Researcher: The surface this nanobody covers on its target, a peptidylprolyl isomerase, spans strands, short helices and loops, mixing aromatic and polar side chains.

The target is: MSAQLEKKVLTPGDGVTKPQAGKKVTVHYDGRFPDGKQFDSSRSRGKPFQFTLGAGEVIKGWDQGVATMTLGEKALFTIPYQLAYGERGYPPVIPPKATLVFEVELLAV

The starting nanobody is: QLQLVESGGGLVQAGGSMRLSCAASRNILDRPMGWHRQAPGKQRELVAKIIMSLTDYADSVKGRFTISRDNTKNTVYLQMNSLKVEDTAVYYCAAYDVGRRTSYWGQGTQVTVSS

Predicted starting complex, target first:
Amino acid sequence: MSAQLEKKVLTPGDGVTKPQAGKKVTVHYDGRFPDGKQFDSSRSRGKPFQFTLGAGEVIKGWDQGVATMTLGEKALFTIPYQLAYGERGYPPVIPPKATLVFEVELLAV
Amino acid sequence: QLQLVESGGGLVQAGGSMRLSCAASRNILDRPMGWHRQAPGKQRELVAKIIMSLTDYADSVKGRFTISRDNTKNTVYLQMNSLKVEDTAVYYCAAYDVGRRTSYWGQGTQVTVSS
Repeated sequence: MSAQLEKKVLTPGDGVTKPQAGKKVTVHYDGRFPDGKQFDSSRSRGKPFQFTLGAGEVIKGWDQGVATMTLGEKALFTIPYQLAYGERGYPPVIPPKATLVFEVELLAV
Repeated sequence: QLQLVESGGGLVQAGGSMRLSCAASRNILDRPMGWHRQAPGKQRELVAKIIMSLTDYADSVKGRFTISRDNTKNTVYLQMNSLKVEDTAVYYCAAYDVGRRTSYWGQGTQVTVSS
């Protein structure tokens, strides 16, 4: 088993303020397929997205990826399907076995 | 919580037209949305979807149905033209929260197409 989350830092965070497992985090995100087509965005709605880190409320790639960020950081995550929506996908938005690309900005911890 | 309410269904003769509406209780700008339908004894099937500005349709309704969104009214529409008896079903509006891996569904509106 070798499916791995890929991370590229776009804007560094403060380097010290880390999100904690079991606590709520606040992000903005843009979700795209590898060909660049966007399927969702919190920025367009003007409302940040909150979730409890490490609680399985979101795909595994987000729980793993956001845990590596510091406050203010913007990162690009490429998430293989094993860490996203798997063999089934999330019809009708996410097809089976889809690799996803998320730009995530950590706004609050 | 996002709530969805469908309206506009009813009885229509084959060959006729009907527009369904789905009113959302919260901002749905750029949220992935869809219309599904369930005929008696059948599984629920996707009819149309709108993802950002891109639309797509089940093969059985292409050229006859059009999904659209009015963000100023937080409403998604399904325009159904050239209706056939096989279009008879309960039609459900759906909003998809990809991040939370969950979907929001309306209670459905009945469309009955008579010959």

How are its variants compared?

Modeller: Structures and outcomes alike come from computer predictions of the interface, with nothing measured at the bench. Each step makes one binder substitution in the working design, the best so far. Numbering is sequential along each chain.

Researcher: Leu29 in CDR1 rests against the target's Ser44. What does Leu29Asn do?

Modeller: It is predicted to bind better and enters the working design. Asn29 hydrogen-bonds to Ser44, and its backbone bonds to the target's Arg45. A polar residue probably suits this polar helical patch better than leucine.

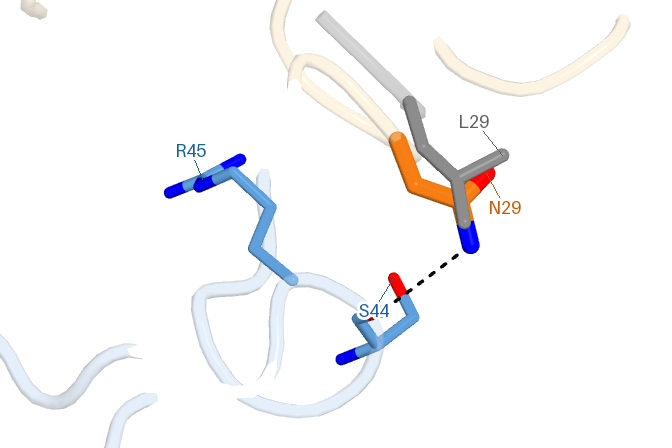
Leu29Asn is shown with the old side chain gray, the new one orange, and target residues Ser44 and Arg45 blue. Each close-up shows one of several predicted models, with close polar atoms joined by dashes; the text goes by what most predictions agree on, which may be fewer bonds.

Researcher: Binder Arg31 lies against the target's Arg45, two positive charges together. What about Arg31Tyr?

Modeller: That comes out behind in the prediction, so arginine stays. Tyrosine still touches Arg45, and binder Asn27 gains a hydrogen bond to that residue's backbone, so the contacts leave the loss unexplained.

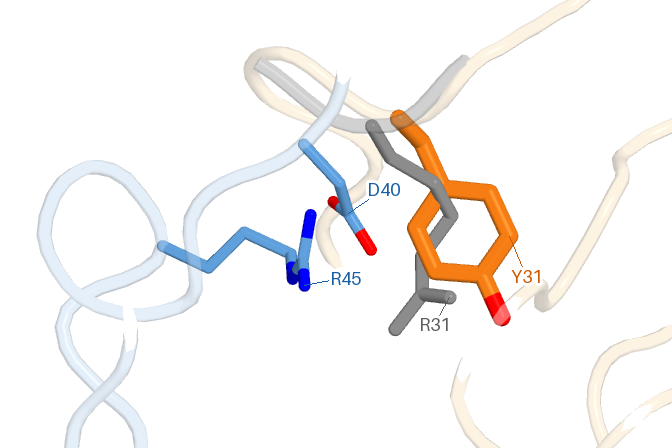
Arg31Tyr is shown beside target residues Asp40 and Arg45.

Researcher: And Asp30Asn, where the aspartate hydrogen-bonds to the target's Ser44?

Modeller: It scores far below the working design, and Asp30 is kept. The variant cannot be placed reliably on the target, so its contacts are unknown. The negative charge may matter, since a carboxylate accepts hydrogen bonds more strongly than an amide.

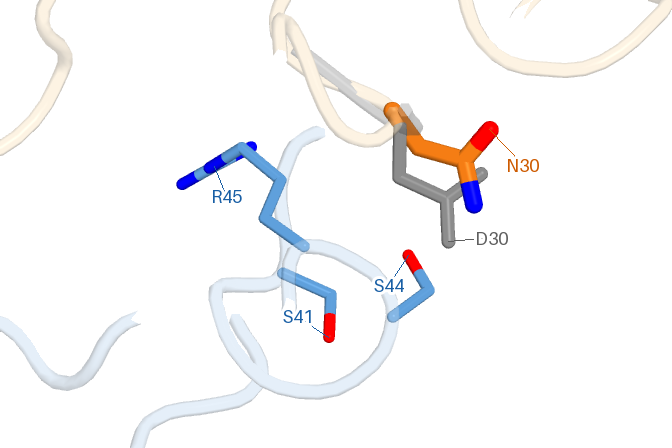
Asp30Asn is laid onto the earlier design's pose near target residues Ser41, Ser44 and Arg45.

Researcher: In CDR3, Arg100 leans on the target's Phe49 and hydrogen-bonds to its Gln50 backbone. How does Arg100Ser fare?

Modeller: It is predicted to bind worse and is dropped. Serine makes no lasting contact, and contacts elsewhere shift. It is probably too short to reach that strand.

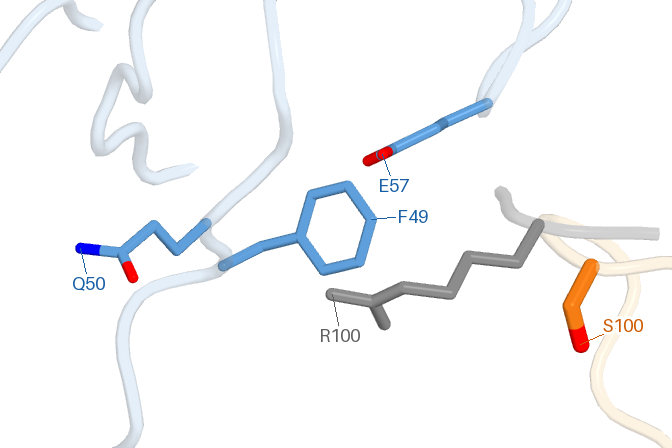
Arg100Ser appears with target residues Phe49, Gln50 and Glu57.

Researcher: Binder Arg101 hydrogen-bonds to the target's backbone at Gly56 and Val58 and touches its Ile59 and Tyr85. What happens with Arg101Met?

Modeller: The two score about level, so arginine remains. Methionine lies against Val58, Ile59 and Tyr85, and this nonpolar contact may offset the lost hydrogen bonds.

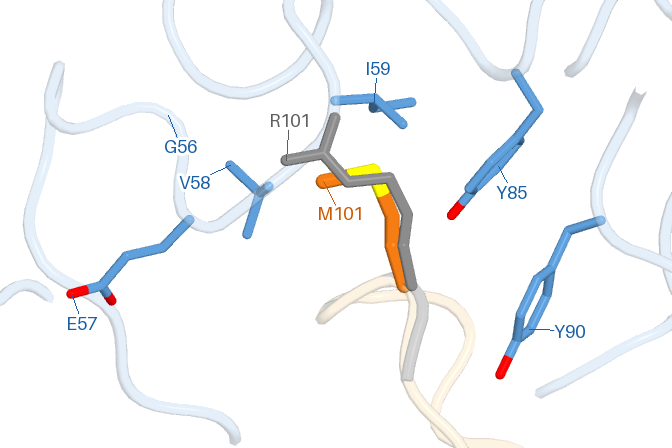
Arg101Met is drawn among target residues Gly56, Val58, Ile59 and Tyr85.

Researcher: Binder Gly99 only grazes the target's Phe49, Glu57, Val58, Ile59 and Tyr85. What of Gly99Met?

Modeller: It comes out far ahead in the prediction and is carried forward. Met99 nestles among the target's Tyr29, Phe49, Trp62 and Phe102. Its flexible, hydrophobic side chain likely fills an aromatic pocket that glycine leaves empty.

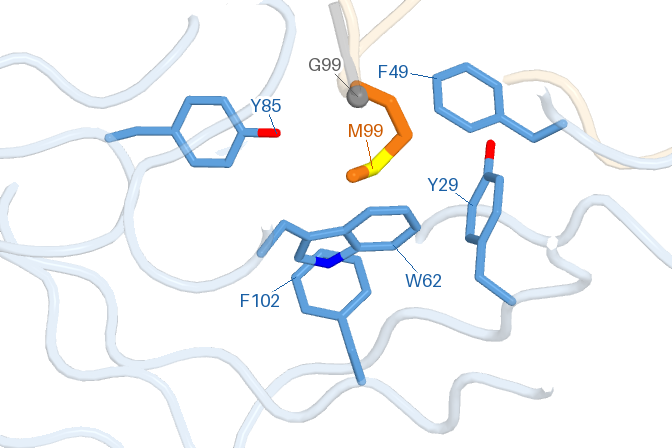
Gly99Met is shown with target residues Tyr29, Phe49, Trp62, Tyr85 and Phe102.

Researcher: Asp97Leu replaces a CDR3 residue that just brushes the target's Phe49 and Tyr90. What follows?

Modeller: Predicted binding hardly moves, and Asp97 stays. Leucine finds no stable partner on the target, suggesting that this side chain contributes little directly.

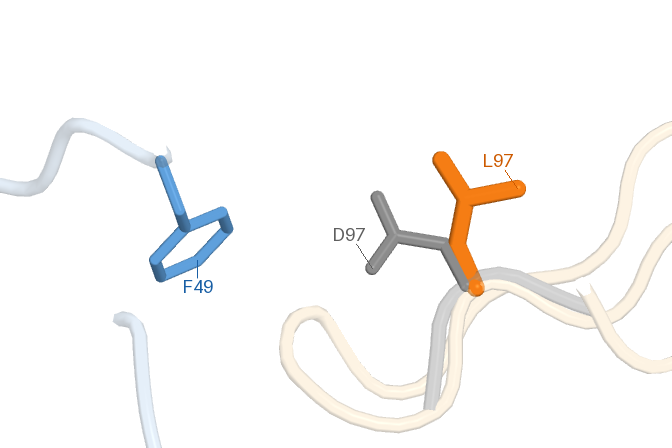
Asp97Leu appears near target residue Phe49.

Researcher: Binder Arg31 still sits against the target's Arg45. What does reversing its charge with Arg31Glu do?

Modeller: The prediction is essentially a tie, so Arg31 is retained. Glutamate scarcely reaches Arg45, while binder Val98 trades the target's Tyr85 and Ile94 for Phe39. Any relief from repulsion may be cancelled by lost packing.

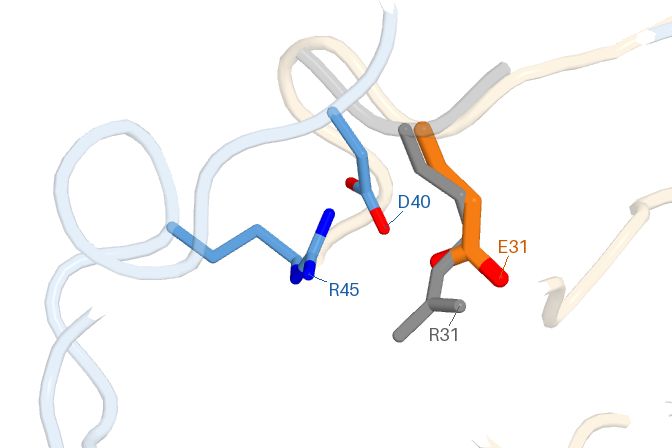
Arg31Glu is drawn beside target residues Asp40 and Arg45.

Researcher: Tyr96 in CDR3 contacts the target's loop at Pro92 and Val93. How does Tyr96Val compare?

Modeller: It scores about the same and is not adopted. Valine touches the target's Tyr90 and Val93, and binder Arg101 gains contact with Tyr90. This loop seems to accept a smaller hydrophobic partner.

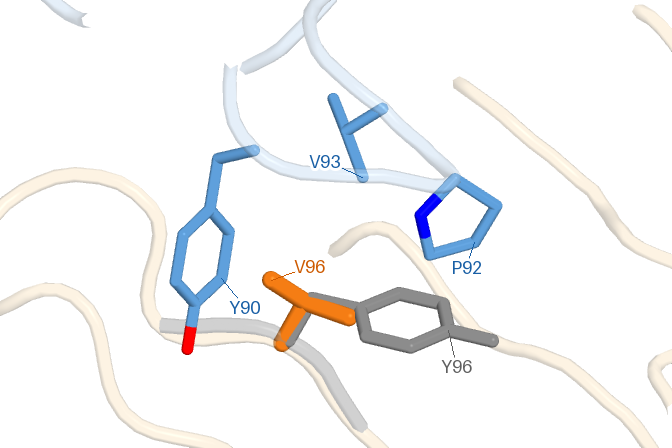
Tyr96Val is shown with target residues Tyr90, Pro92 and Val93.

Researcher: Binder Asn29 touches and hydrogen-bonds to the target's Ser44 and Arg45. What about Asn29Glu?

Modeller: There is no clear change by the score, so Asn29 stays. Glutamate loses the bond to the Ser44 backbone but still touches that residue, and its own backbone still bonds to Arg45. The added charge brings no evident benefit.

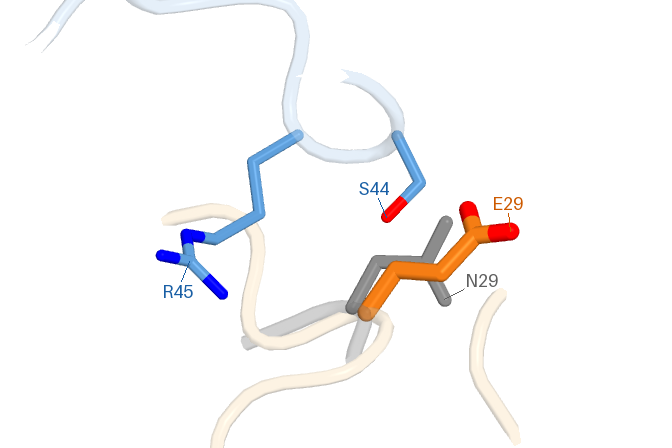
Asn29Glu appears beside target residues Ser44 and Arg45.

Researcher: And Asn29Ser, starting from those same contacts?

Modeller: It also scores level and is set aside. Serine keeps the contacts glutamate does. All three polar residues share the backbone bond to Arg45 that leucine lacks, which may matter more than asparagine's own bonding to Ser44.

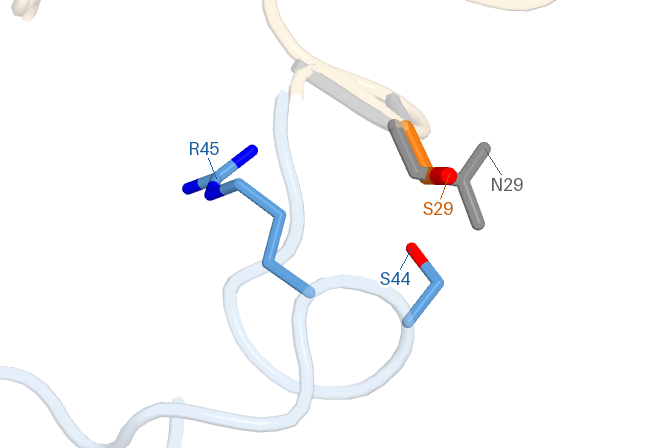
Asn29Ser is drawn with target residues Ser44 and Arg45.

Researcher: With Met99 in the binder, Arg101 bonds to the target's Gly56 and Val58 backbones and touches its Val58 and Tyr85. What does Arg101Met do here?

Modeller: It is predicted to bind about equally, and arginine is kept. Methionine now rests on the target's Tyr85 and Tyr90, again suggesting that packing can stand in for those bonds.

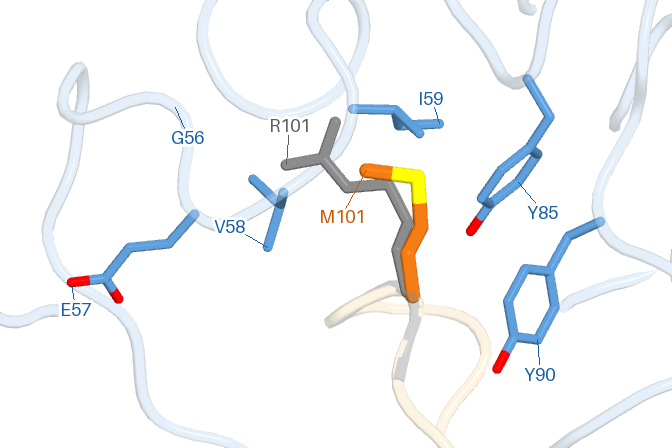
Arg101Met is shown among target residues Gly56, Val58, Tyr85 and Tyr90.

Researcher: Ser103 in CDR3 hydrogen-bonds to the target's Tyr90. How does the Ser103Asp step go?

Modeller: It is superior by the score and joins the working design. Aspartate keeps the hydrogen bond and also presses against Tyr90, while binder Arg101 adds packing and a backbone bond there. The carboxylate may help seat CDR3 against this tyrosine.

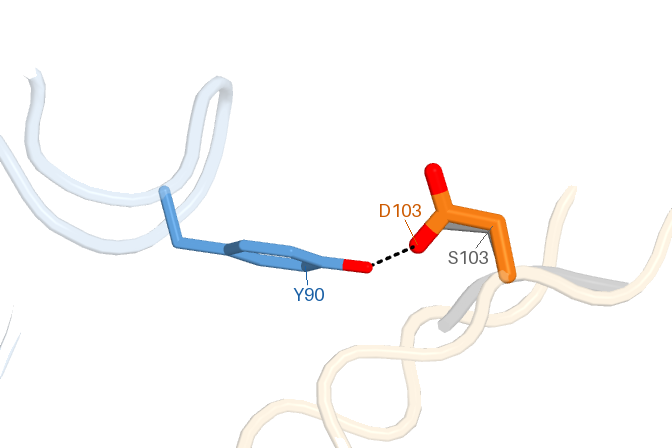
Ser103Asp appears with target residue Tyr90.

Researcher: Leu54 in CDR2 makes only glancing contact with the target's Lys37. What does Leu54Gln give?

Modeller: A similar prediction, so leucine stays. Glutamine does settle against Lys37, but touching a flexible lysine probably adds little.

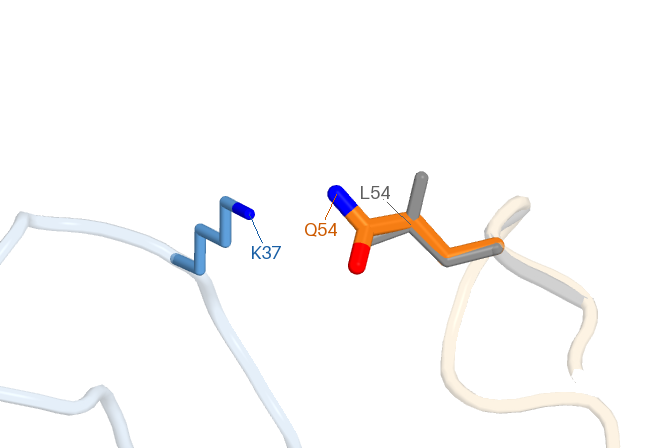
Leu54Gln is drawn near target residue Lys37.

Researcher: And Leu54Phe, from that same faint contact?

Modeller: It comes out neither ahead nor behind, and Leu54 remains. The ring has no consistent target contact, so this position looks peripheral.

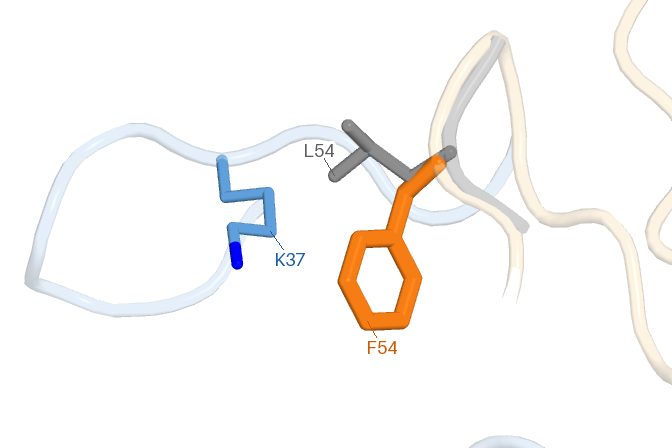
Leu54Phe is shown near target residue Lys37.

Researcher: Met52 in CDR2 lies across the target's Gln38, Phe39 and Asp40. What about Met52Gln?

Modeller: Expected binding is about unchanged, and methionine is kept. Glutamine touches only Gln38, while binder Leu54 gains contact with the target's Lys37. Methionine's broader contact appears dispensable.

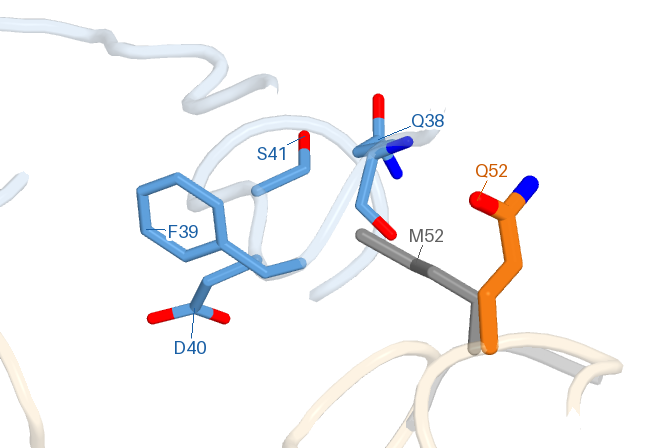
Met52Gln appears with target residues Gln38, Phe39, Asp40 and Ser41.

Researcher: Which design ranks highest overall?

Modeller: The one carrying Leu29Asn, Gly99Met and Ser103Asp. Its interface is confidently modelled, and it is predicted to bind far better than the start.

Its sequence is: QLQLVESGGGLVQAGGSMRLSCAASRNINDRPMGWHRQAPGKQRELVAKIIMSLTDYADSVKGRFTISRDNTKNTVYLQMNSLKVEDTAVYYCAAYDVMRRTDYWGQGTQVTVSS

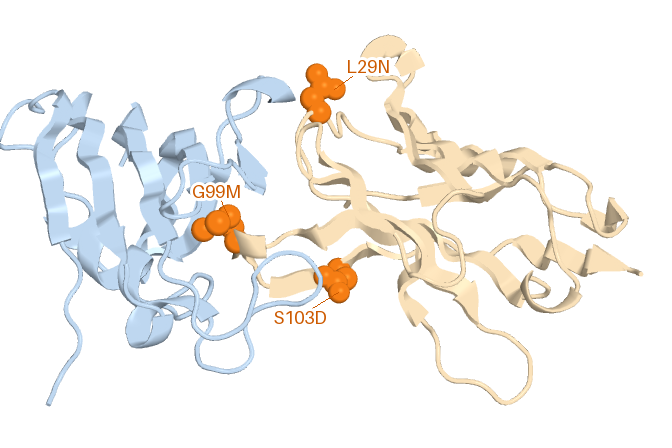
The final complex shows the target pale blue, the binder pale orange, and side chains differing from the start as orange spheres.

Researcher: What does this target want from a binder?

Modeller: The predictions favor a hydrophobic side chain such as methionine at binder position 99, reaching into the target's aromatic pocket. Around it, they favor a long arginine at 100 against the target's Phe49 and Gln50, and aspartate at 103 against its Tyr90. In CDR1, they favor aspartate at 30 and a polar residue at 29, facing the target's Ser44 and Arg45.

Binder positions 52, 54, 96, 97 and 101 tolerate the replacements tried, without predicted gain. The choices to avoid are glycine at 99 and asparagine at 30 above all, then serine at 100, tyrosine at 31 and leucine at 29.